An exposed hydrophobic patch beside a mixture of acidic and basic side chains poses a double problem: a binder has to cover the nonpolar surface while accommodating charges of both signs. The site here, on a two-component response regulator from Rhodospirillales (possibly one domain of it), was of this kind, and the starting design was a helical minibinder of 64 residues. All structures and binding effects below were predicted by a model, and experiments might disagree.

Target sequence: MMRILLIEDDETVASVVTNGMAEANHEVTHTIDGQDGLSRAAKGKFDVMIFDRQLPGGVDGAELLRELRAHDVTTPVLFLSGLGALGDWMTGLEAGGDDYIVKPFVFSELLDRVEALHERRTTPEL

Starting binder: PTLAERAARFLRRMMRDIKRLSPETREEIDSYIELYLEYGDNDEDLALAAFERSMELLREARRQ

Computed backbone of the complex, before any changes:
């Protein structure tokens, strides 16, 4: 069982993720707002976080993550992206992101990547 | 640094962090990195495909 934070403004995408993760016995906390997401990420104990890159108000999920990483939040992050350009993915990964998935996605692929990020965090580093 | 160099650096960091990465998988990803560094700036589709394939190999290795 994982606790997952989802920052995603698209209600259809959010439903797919929330319902699918619940079926896999994981708990999702969902918000559409970047500042609420920052607050929850800083205060909560999440195992993995899923950030959309493009959020309302022109907010970039990569900038949110940069701020979290600057405050020593090390929780693994997977970006959801509608952008097919590698430069856009590298911006998120360089901000401290750990993986990405391109929308539209197959839920089983998202689940596999999220579970792999959790396993990485729980494995002692050599 | 070019986009290709940034992506290569990320992939090499990922490979370093994996505890049990087979020599075969390492060689395959290195070949994608070289292809990417040589051609990626002139062919965005090739760059994307090479990076995605490398990430797929790293994800698979992590689950072994």
């Amino acid at each position: 069982m994982m606790r997952i934070l989802l920052i995603e403004d698209d209600e259809t995408v959010a439903s797919v993720v929330t319902n699918g993760m619940a079926e896999a016995n994981h708990e999702v906390t969902h918000t559409i707002d970047g500042q609420d997401g920052l607050s929850r990420a800083a205060k909560g104990k999440f195992d993995v976080m899923i950030f959309d890159r493009q959020l309302p108000g022109g907010v970039d999920g990569a900038e949110l993550l940069r701020e979290l990483r600057a405050h020593d939040v090390t929780t693994p992050v997977l970006f959801l992206s509608g952008l097919g350009a590698l430069g856009d993915w590298m911006t998120g990964l360089e901000a401290g992101g750990d993986d990405y998935i391109v929308k539209p996605f197959v839920f089983s692929e998202l689940l596999d990547r999220v579970e792999a990020l959790h396993e990485r965090r729980t494995t002692p580093e050599l | 640094p070019t986009l290709a160099e940034r992506a290569a650096r990320f992939l090499r960091r990922m490979m370093r962090d994996i505890k049990r990465l087979s020599p075969e998988t390492r060689e395959e990803i290195d070949s994608y990195i070289e292809l990417y560094l040589e051609y990626g700036d002139n062919d965005e589709d090739l760059a994307l495909a090479a990076f995605e394939r490398s990430m797929e190999l790293l994800r698979e290795a992590r689950r072994q």

The first mutant, R59K+R62W, gave a predicted loss. Binder Arg59, on helix 3, had formed a salt bridge with target Asp99 and lain against target Arg113, while binder Arg62 rested on target Arg120. The mutant could not be placed reliably, so neither the shorter lysine nor the bulky tryptophan could be singled out.

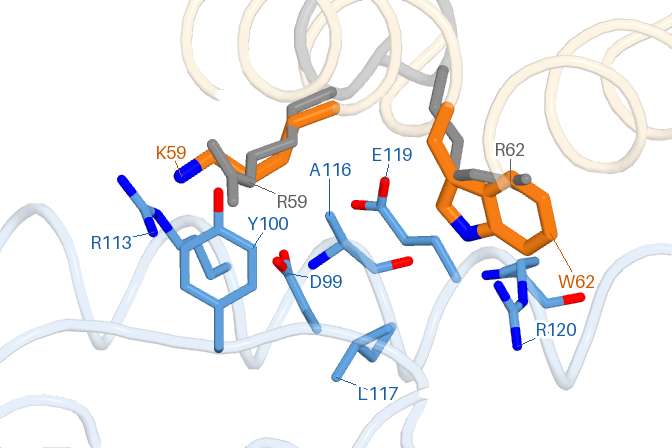
R59K+R62W overlaid on the earlier pose near target Asp99, Arg113 and Arg120, with old side chains gray, new ones orange and target residues blue. Here and below, any dashes link polar atoms that lie close in one sampled model; the description keeps to bonds found in a majority of the models.

For R6V+M55Y, the predicted effect was negative. Binder Arg6, on helix 1, had lain across target Met90 and paired with target Glu94, a charge interaction that valine cannot make. Binder Met55, on helix 3, had only grazed target Asp99 and Tyr100. No dependable complex emerged, and each mutation's share of the loss was unknown.

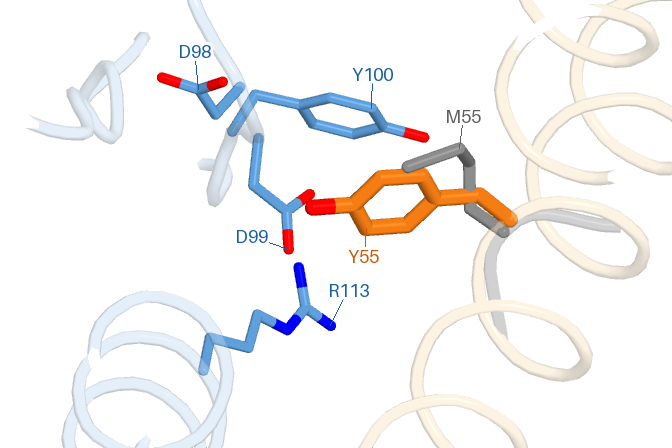
M55Y overlaid on the earlier pose, with target Asp98, Asp99, Tyr100 and Arg113.

M55A was predicted to diminish binding. The methionine's light contact with target Asp99 and Tyr100 hardly explained this, and the mutant's position on the target was uncertain. Methionine may have filled space at the interface or supported its neighbours in the binder.

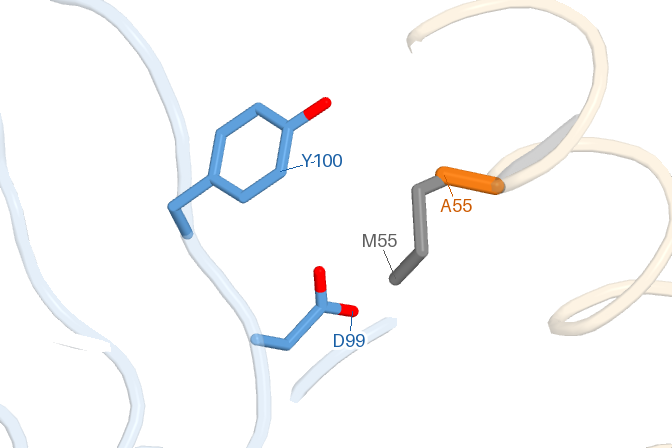
M55A overlaid on the earlier pose, beside target Asp99 and Tyr100.

R6P produced a predicted loss. Proline cannot replace the salt bridge to target Glu94, and it lacks the backbone NH used in helical hydrogen bonding. Either could have mattered, but there was no trustworthy model of the complex to inspect.

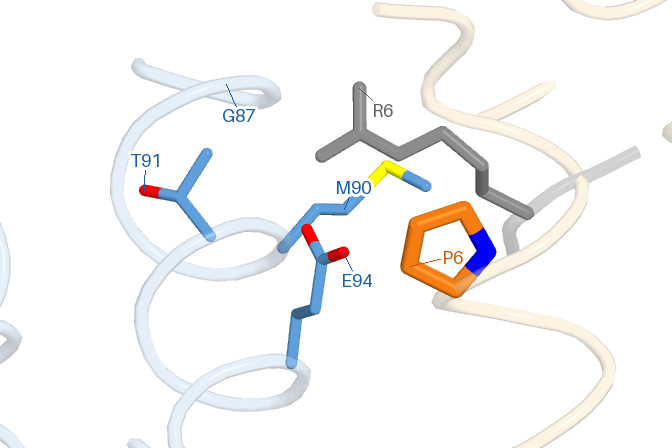
R6P with target Gly87, Met90, Thr91 and Glu94.

The predicted effect of F51L was negative. Binder Phe51 had reached from helix 3 into the middle of the hydrophobic patch, touching target Leu86, Met90, Leu93 and Tyr100. Although the mutant had no well-defined binding position, a reasonable inference was that leucine could not span the surface covered by the ring.

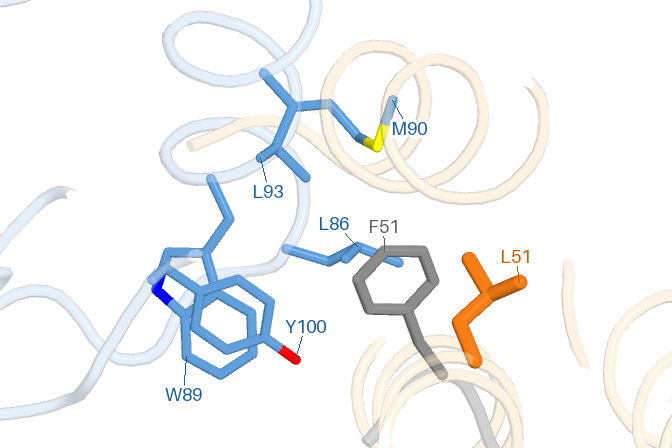
F51L overlaid on the earlier pose, among target Leu86, Trp89, Met90, Leu93 and Tyr100.

A47Y left predicted binding essentially unchanged. At this helix 3 position, alanine and tyrosine both merely brushed target Leu86, so the ring added little contact. The starting binder remained the best design so far.

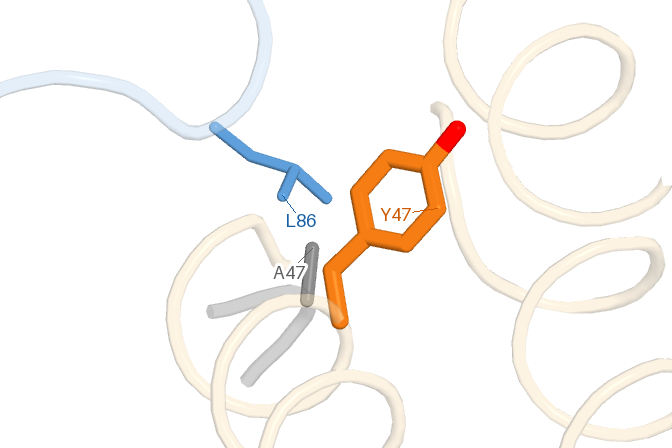
A47Y beside target Leu86.

D17R brought a large predicted gain. Binder Asp17, on helix 1, had made no stable contact, whereas arginine formed a salt bridge with target Asp98. Binder Arg13 also gained a hydrogen bond to the backbone of target Leu93. Offering the target's carboxylate a long, positive partner apparently outweighed the nearness of target Arg120, and this mutant became the best design so far.

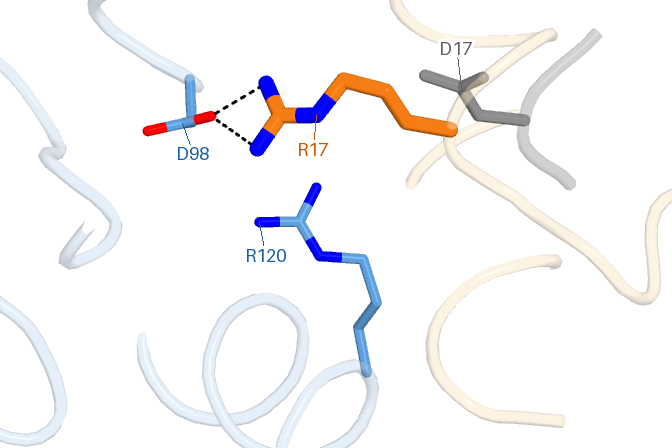
D17R with target Asp98 and Arg120.

F10A+R63E was predicted to diminish binding sharply. On helix 3, binder Arg63 had paired with target Asp112 and packed against target Ala116; glutamate lost the pairing and only skimmed the alanine. On helix 1, binder Ala10 still touched target Leu93, as Phe10 had. Binder Ala7 and Met14 picked up contacts, while binder Leu3 left target Gly87. Both the charge reversal and the missing ring were possible causes.

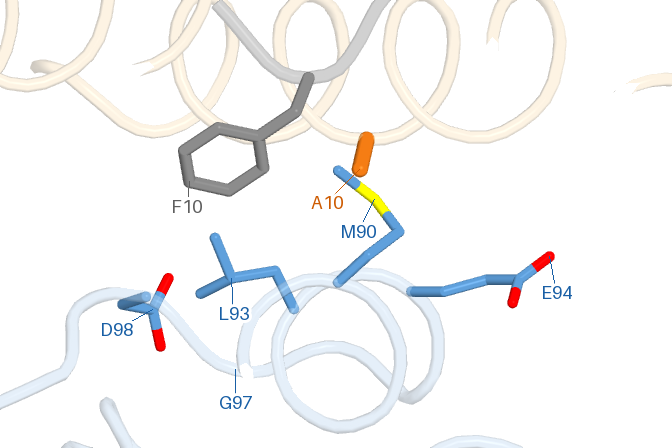
F10A with target Met90, Leu93, Glu94 and Asp98.

With Y36I+R62M, the predicted effect was positive. On helix 2, binder Ile36 gave up the tyrosine's contact with target Leu86. In the best design so far, binder Arg62 had bonded to target Asp99 and the backbone of target Asp98. Methionine lost those bonds but kept the packing on target Ala116 and Leu117 and extended it to Arg120. Binder Phe51 and Glu52 gained contact with target Trp89, and binder Met55 lost its packing on target Asp99. A neutral, flexible chain may have suited the surface beside target Arg120, though neither mutation was tested alone. Both were carried forward.

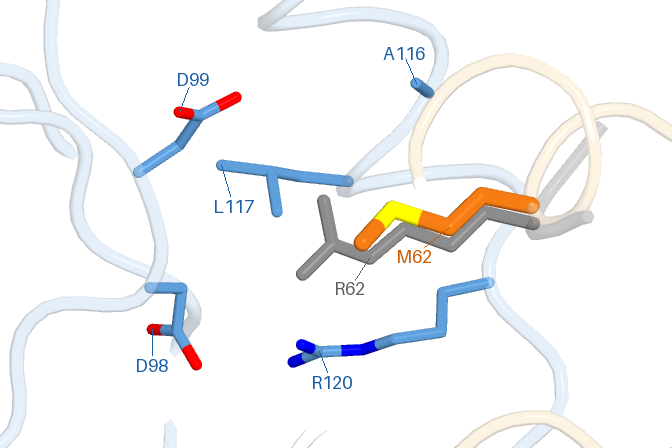
R62M with target Asp98, Asp99, Ala116, Leu117 and Arg120.

A7W resulted in a predicted loss. Where binder Ala7 on helix 1 had scarcely met the target, tryptophan lay against target Leu86, Trp89 and Met90, and binder Arg13 and Glu44 also gained contacts. However, binder Leu3 lost target Gly87 and Met90, and binder Phe51 lost target Leu86. The indole seemed to displace packing that was already useful.

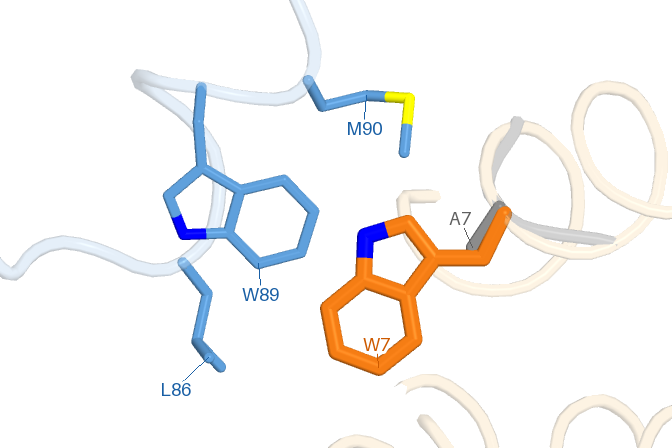
A7W with target Leu86, Trp89 and Met90.

E52I was predicted to diminish binding. Isoleucine on helix 3 touched target Trp89, as glutamate had, but binder Met62 lost its contacts with target Ala116 and Leu117. This suggested a change in how the helix sat on the target.

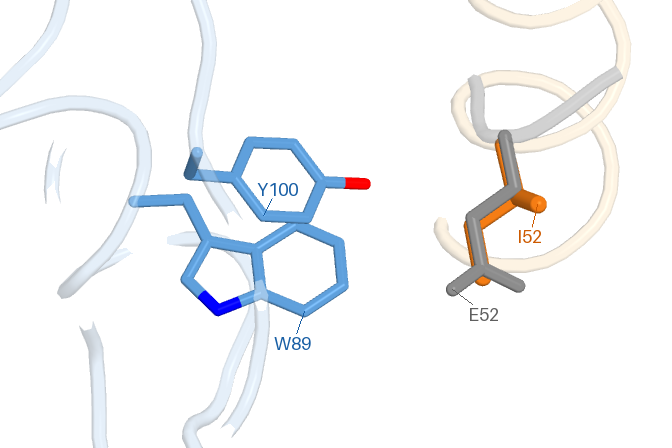
E52I beside target Trp89 and Tyr100.

E52L also had a negative predicted effect. Contact with target Trp89 survived, but binder Met62 lost the same two partners and binder Phe51 lost target Tyr100. Since leucine favors helices, isoleucine's beta branching could not explain both results; the position more likely preferred a polar or charged side chain.

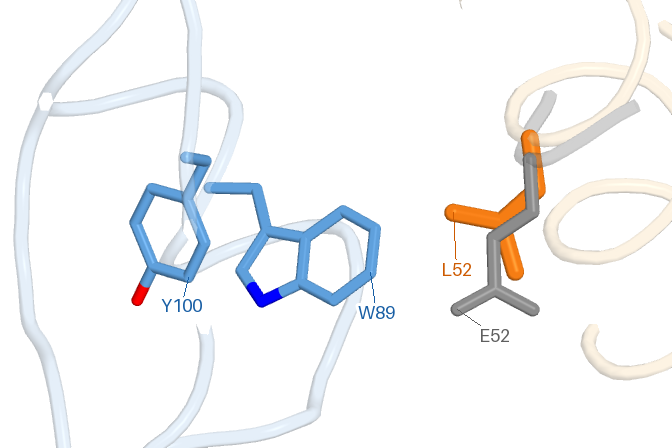
E52L beside target Trp89 and Tyr100.

E44I made no appreciable difference to predicted binding. Binder Glu44, early in helix 3, had been in marginal contact with target Ala85 and Leu86, and isoleucine made no lasting contact. The mutation was not kept.

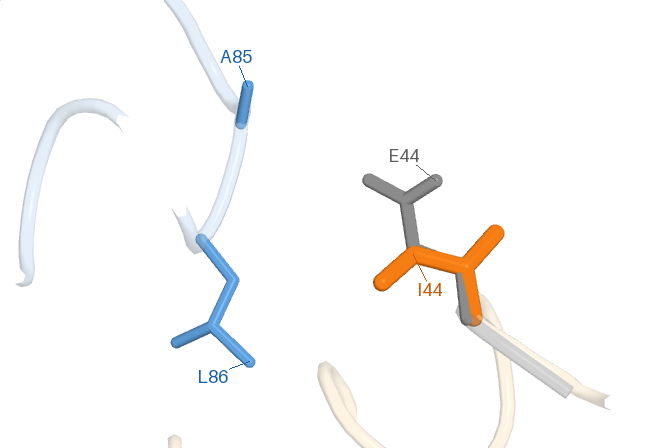
E44I near target Ala85 and Leu86.

R59D caused a large predicted loss. Binder Arg59 had been paired with target Asp99, and the mutant could not be positioned with confidence. Aspartate probably turned that attraction into repulsion, which any benefit from nearby target Arg113 failed to offset.

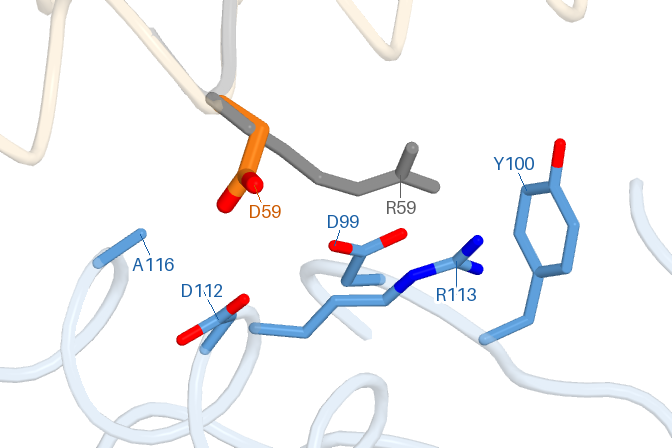
R59D overlaid on the earlier pose, with target Asp99, Asp112 and Arg113.

The predicted effect of R6L+A47K was negative. Binder Leu6 still lay against target Met90 and Glu94 but could not form the arginine's salt bridge. Binder Lys47 packed against target Leu86, which alanine had hardly reached. The added packing apparently did not make up for the lost charge pair.

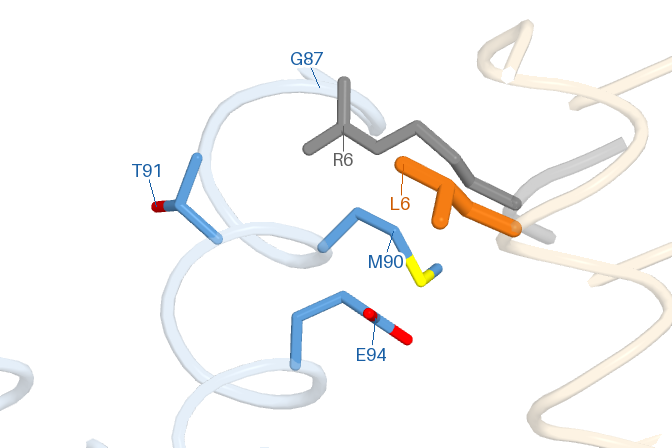
R6L, from R6L+A47K, with target Met90 and Glu94.

R6L alone gave a large predicted loss. Leucine again kept the packing without the salt bridge; binder Phe51 also lost target Trp89, while binder Phe10 gained target Asp98. This pointed to the charge of binder Arg6 as important, and implied that A47K had softened the loss in the double mutant.

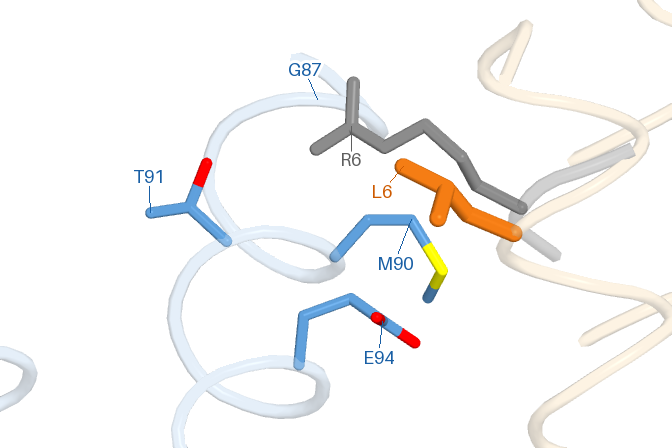
R6L with target Gly87, Met90, Thr91 and Glu94.

I18F was predicted to be roughly neutral. Neither side chain at this binder loop position held a contact with the target. Binder Lys19 and Arg63 gained contacts with target Leu126 and Glu115, respectively, and binder Met62 lost target Leu117. The best design so far stayed as it was.

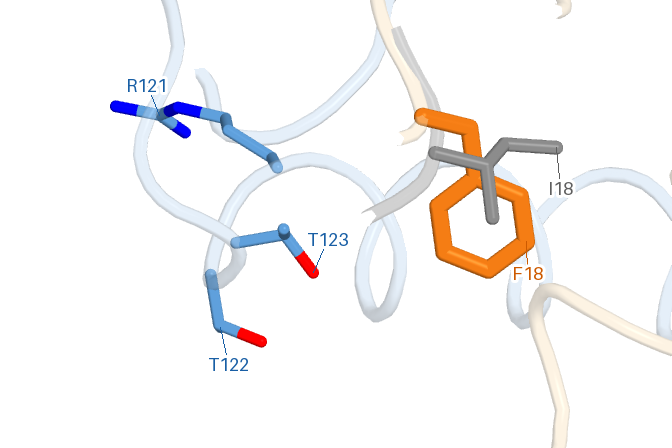
I18F with target Arg121, Thr122 and Thr123.

K19G+L48K was predicted to boost binding. On helix 3, binder Leu48 had rested on target Trp89. Lysine preserved that contact, added target Leu86 and donated a hydrogen bond to the backbone of target Gly84. Binder Glu44 now touched target Leu86 and bonded to its backbone, and binder Ala7 met target Met90. In the loop, K19G removed a faint contact with target Thr123. Lysine's nonpolar stem and polar tip offered a plausible explanation at position 48, although the glycine could also have contributed. Both mutations were kept.

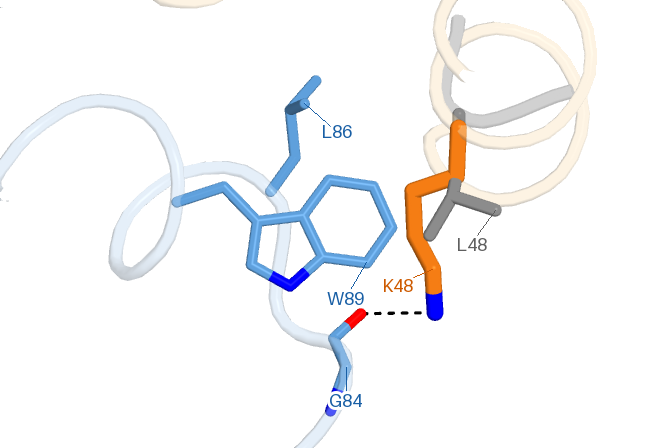
L48K with target Gly84, Leu86 and Trp89.

F10V yielded a predicted gain and was retained. Binder Phe10 had packed against target Leu93, while valine touched both target Met90 and Leu93. Binder Met14 settled onto target Leu93 and Asp98, although binder Leu3 lost target Gly87 and Met90. The smaller side chain may have let this part of helix 1 fit more closely. Binder Met14 had gained the same contacts in F10A+R63E, so that loss may have come from R63E, or from alanine being too small.

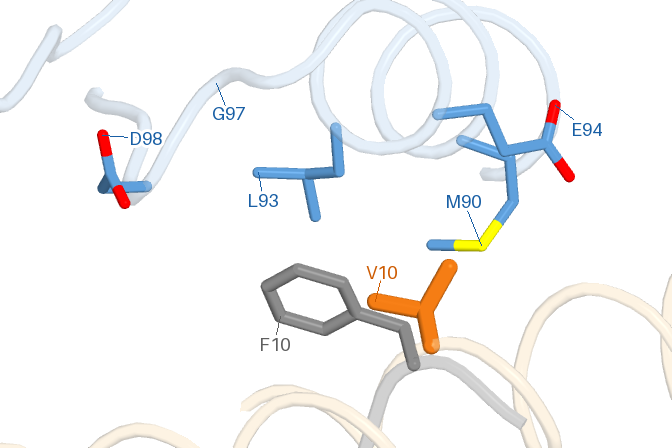
F10V with target Met90, Leu93, Glu94 and Asp98.

The best design overall was F10V+D17R+K19G+Y36I+L48K+R62M, with a large predicted gain over the start and a confidently modelled interface.

Final binder: PTLAERAARVLRRMMRRIGRLSPETREEIDSYIELILEYGDNDEDLAKAAFERSMELLREAMRQ

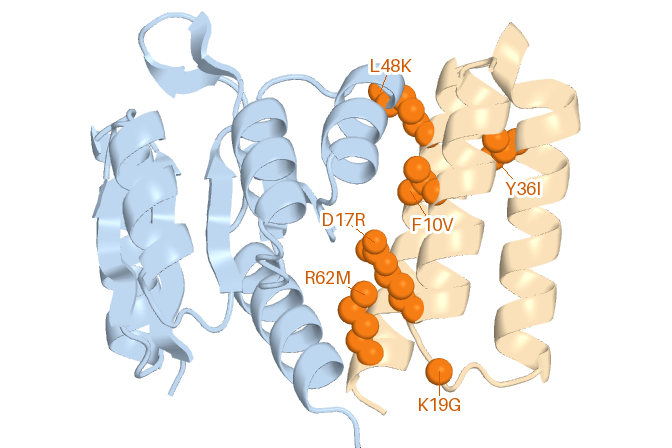
The whole final complex, with the target pale blue, the binder pale orange and side chains that differ from the start as orange spheres.

Overall, the predictions favored a binder whose helices 1 and 3 covered target Leu86, Trp89, Met90, Leu93 and Tyr100 with nonpolar side chains of suitable size: an aromatic ring at binder position 51, compact residues at 7 and 10, and methionine at 14. Around this patch they favored binder arginines at 6, 17 and 59, facing target Glu94, Asp98 and Asp99, respectively. Binder Glu52 was preferred to isoleucine or leucine, and binder Met55 to alanine. Support for binder Lys48 near the target backbone, Met62 against target Ala116 and Leu117, and binder Arg63, finally paired with target Glu115 and Glu119, came from double mutants and was less certain. The changes to avoid were removing or reversing the charges that faced those target acids, putting proline in helix 1, shrinking binder Phe51, and crowding the patch with a bulky ring at binder position 7.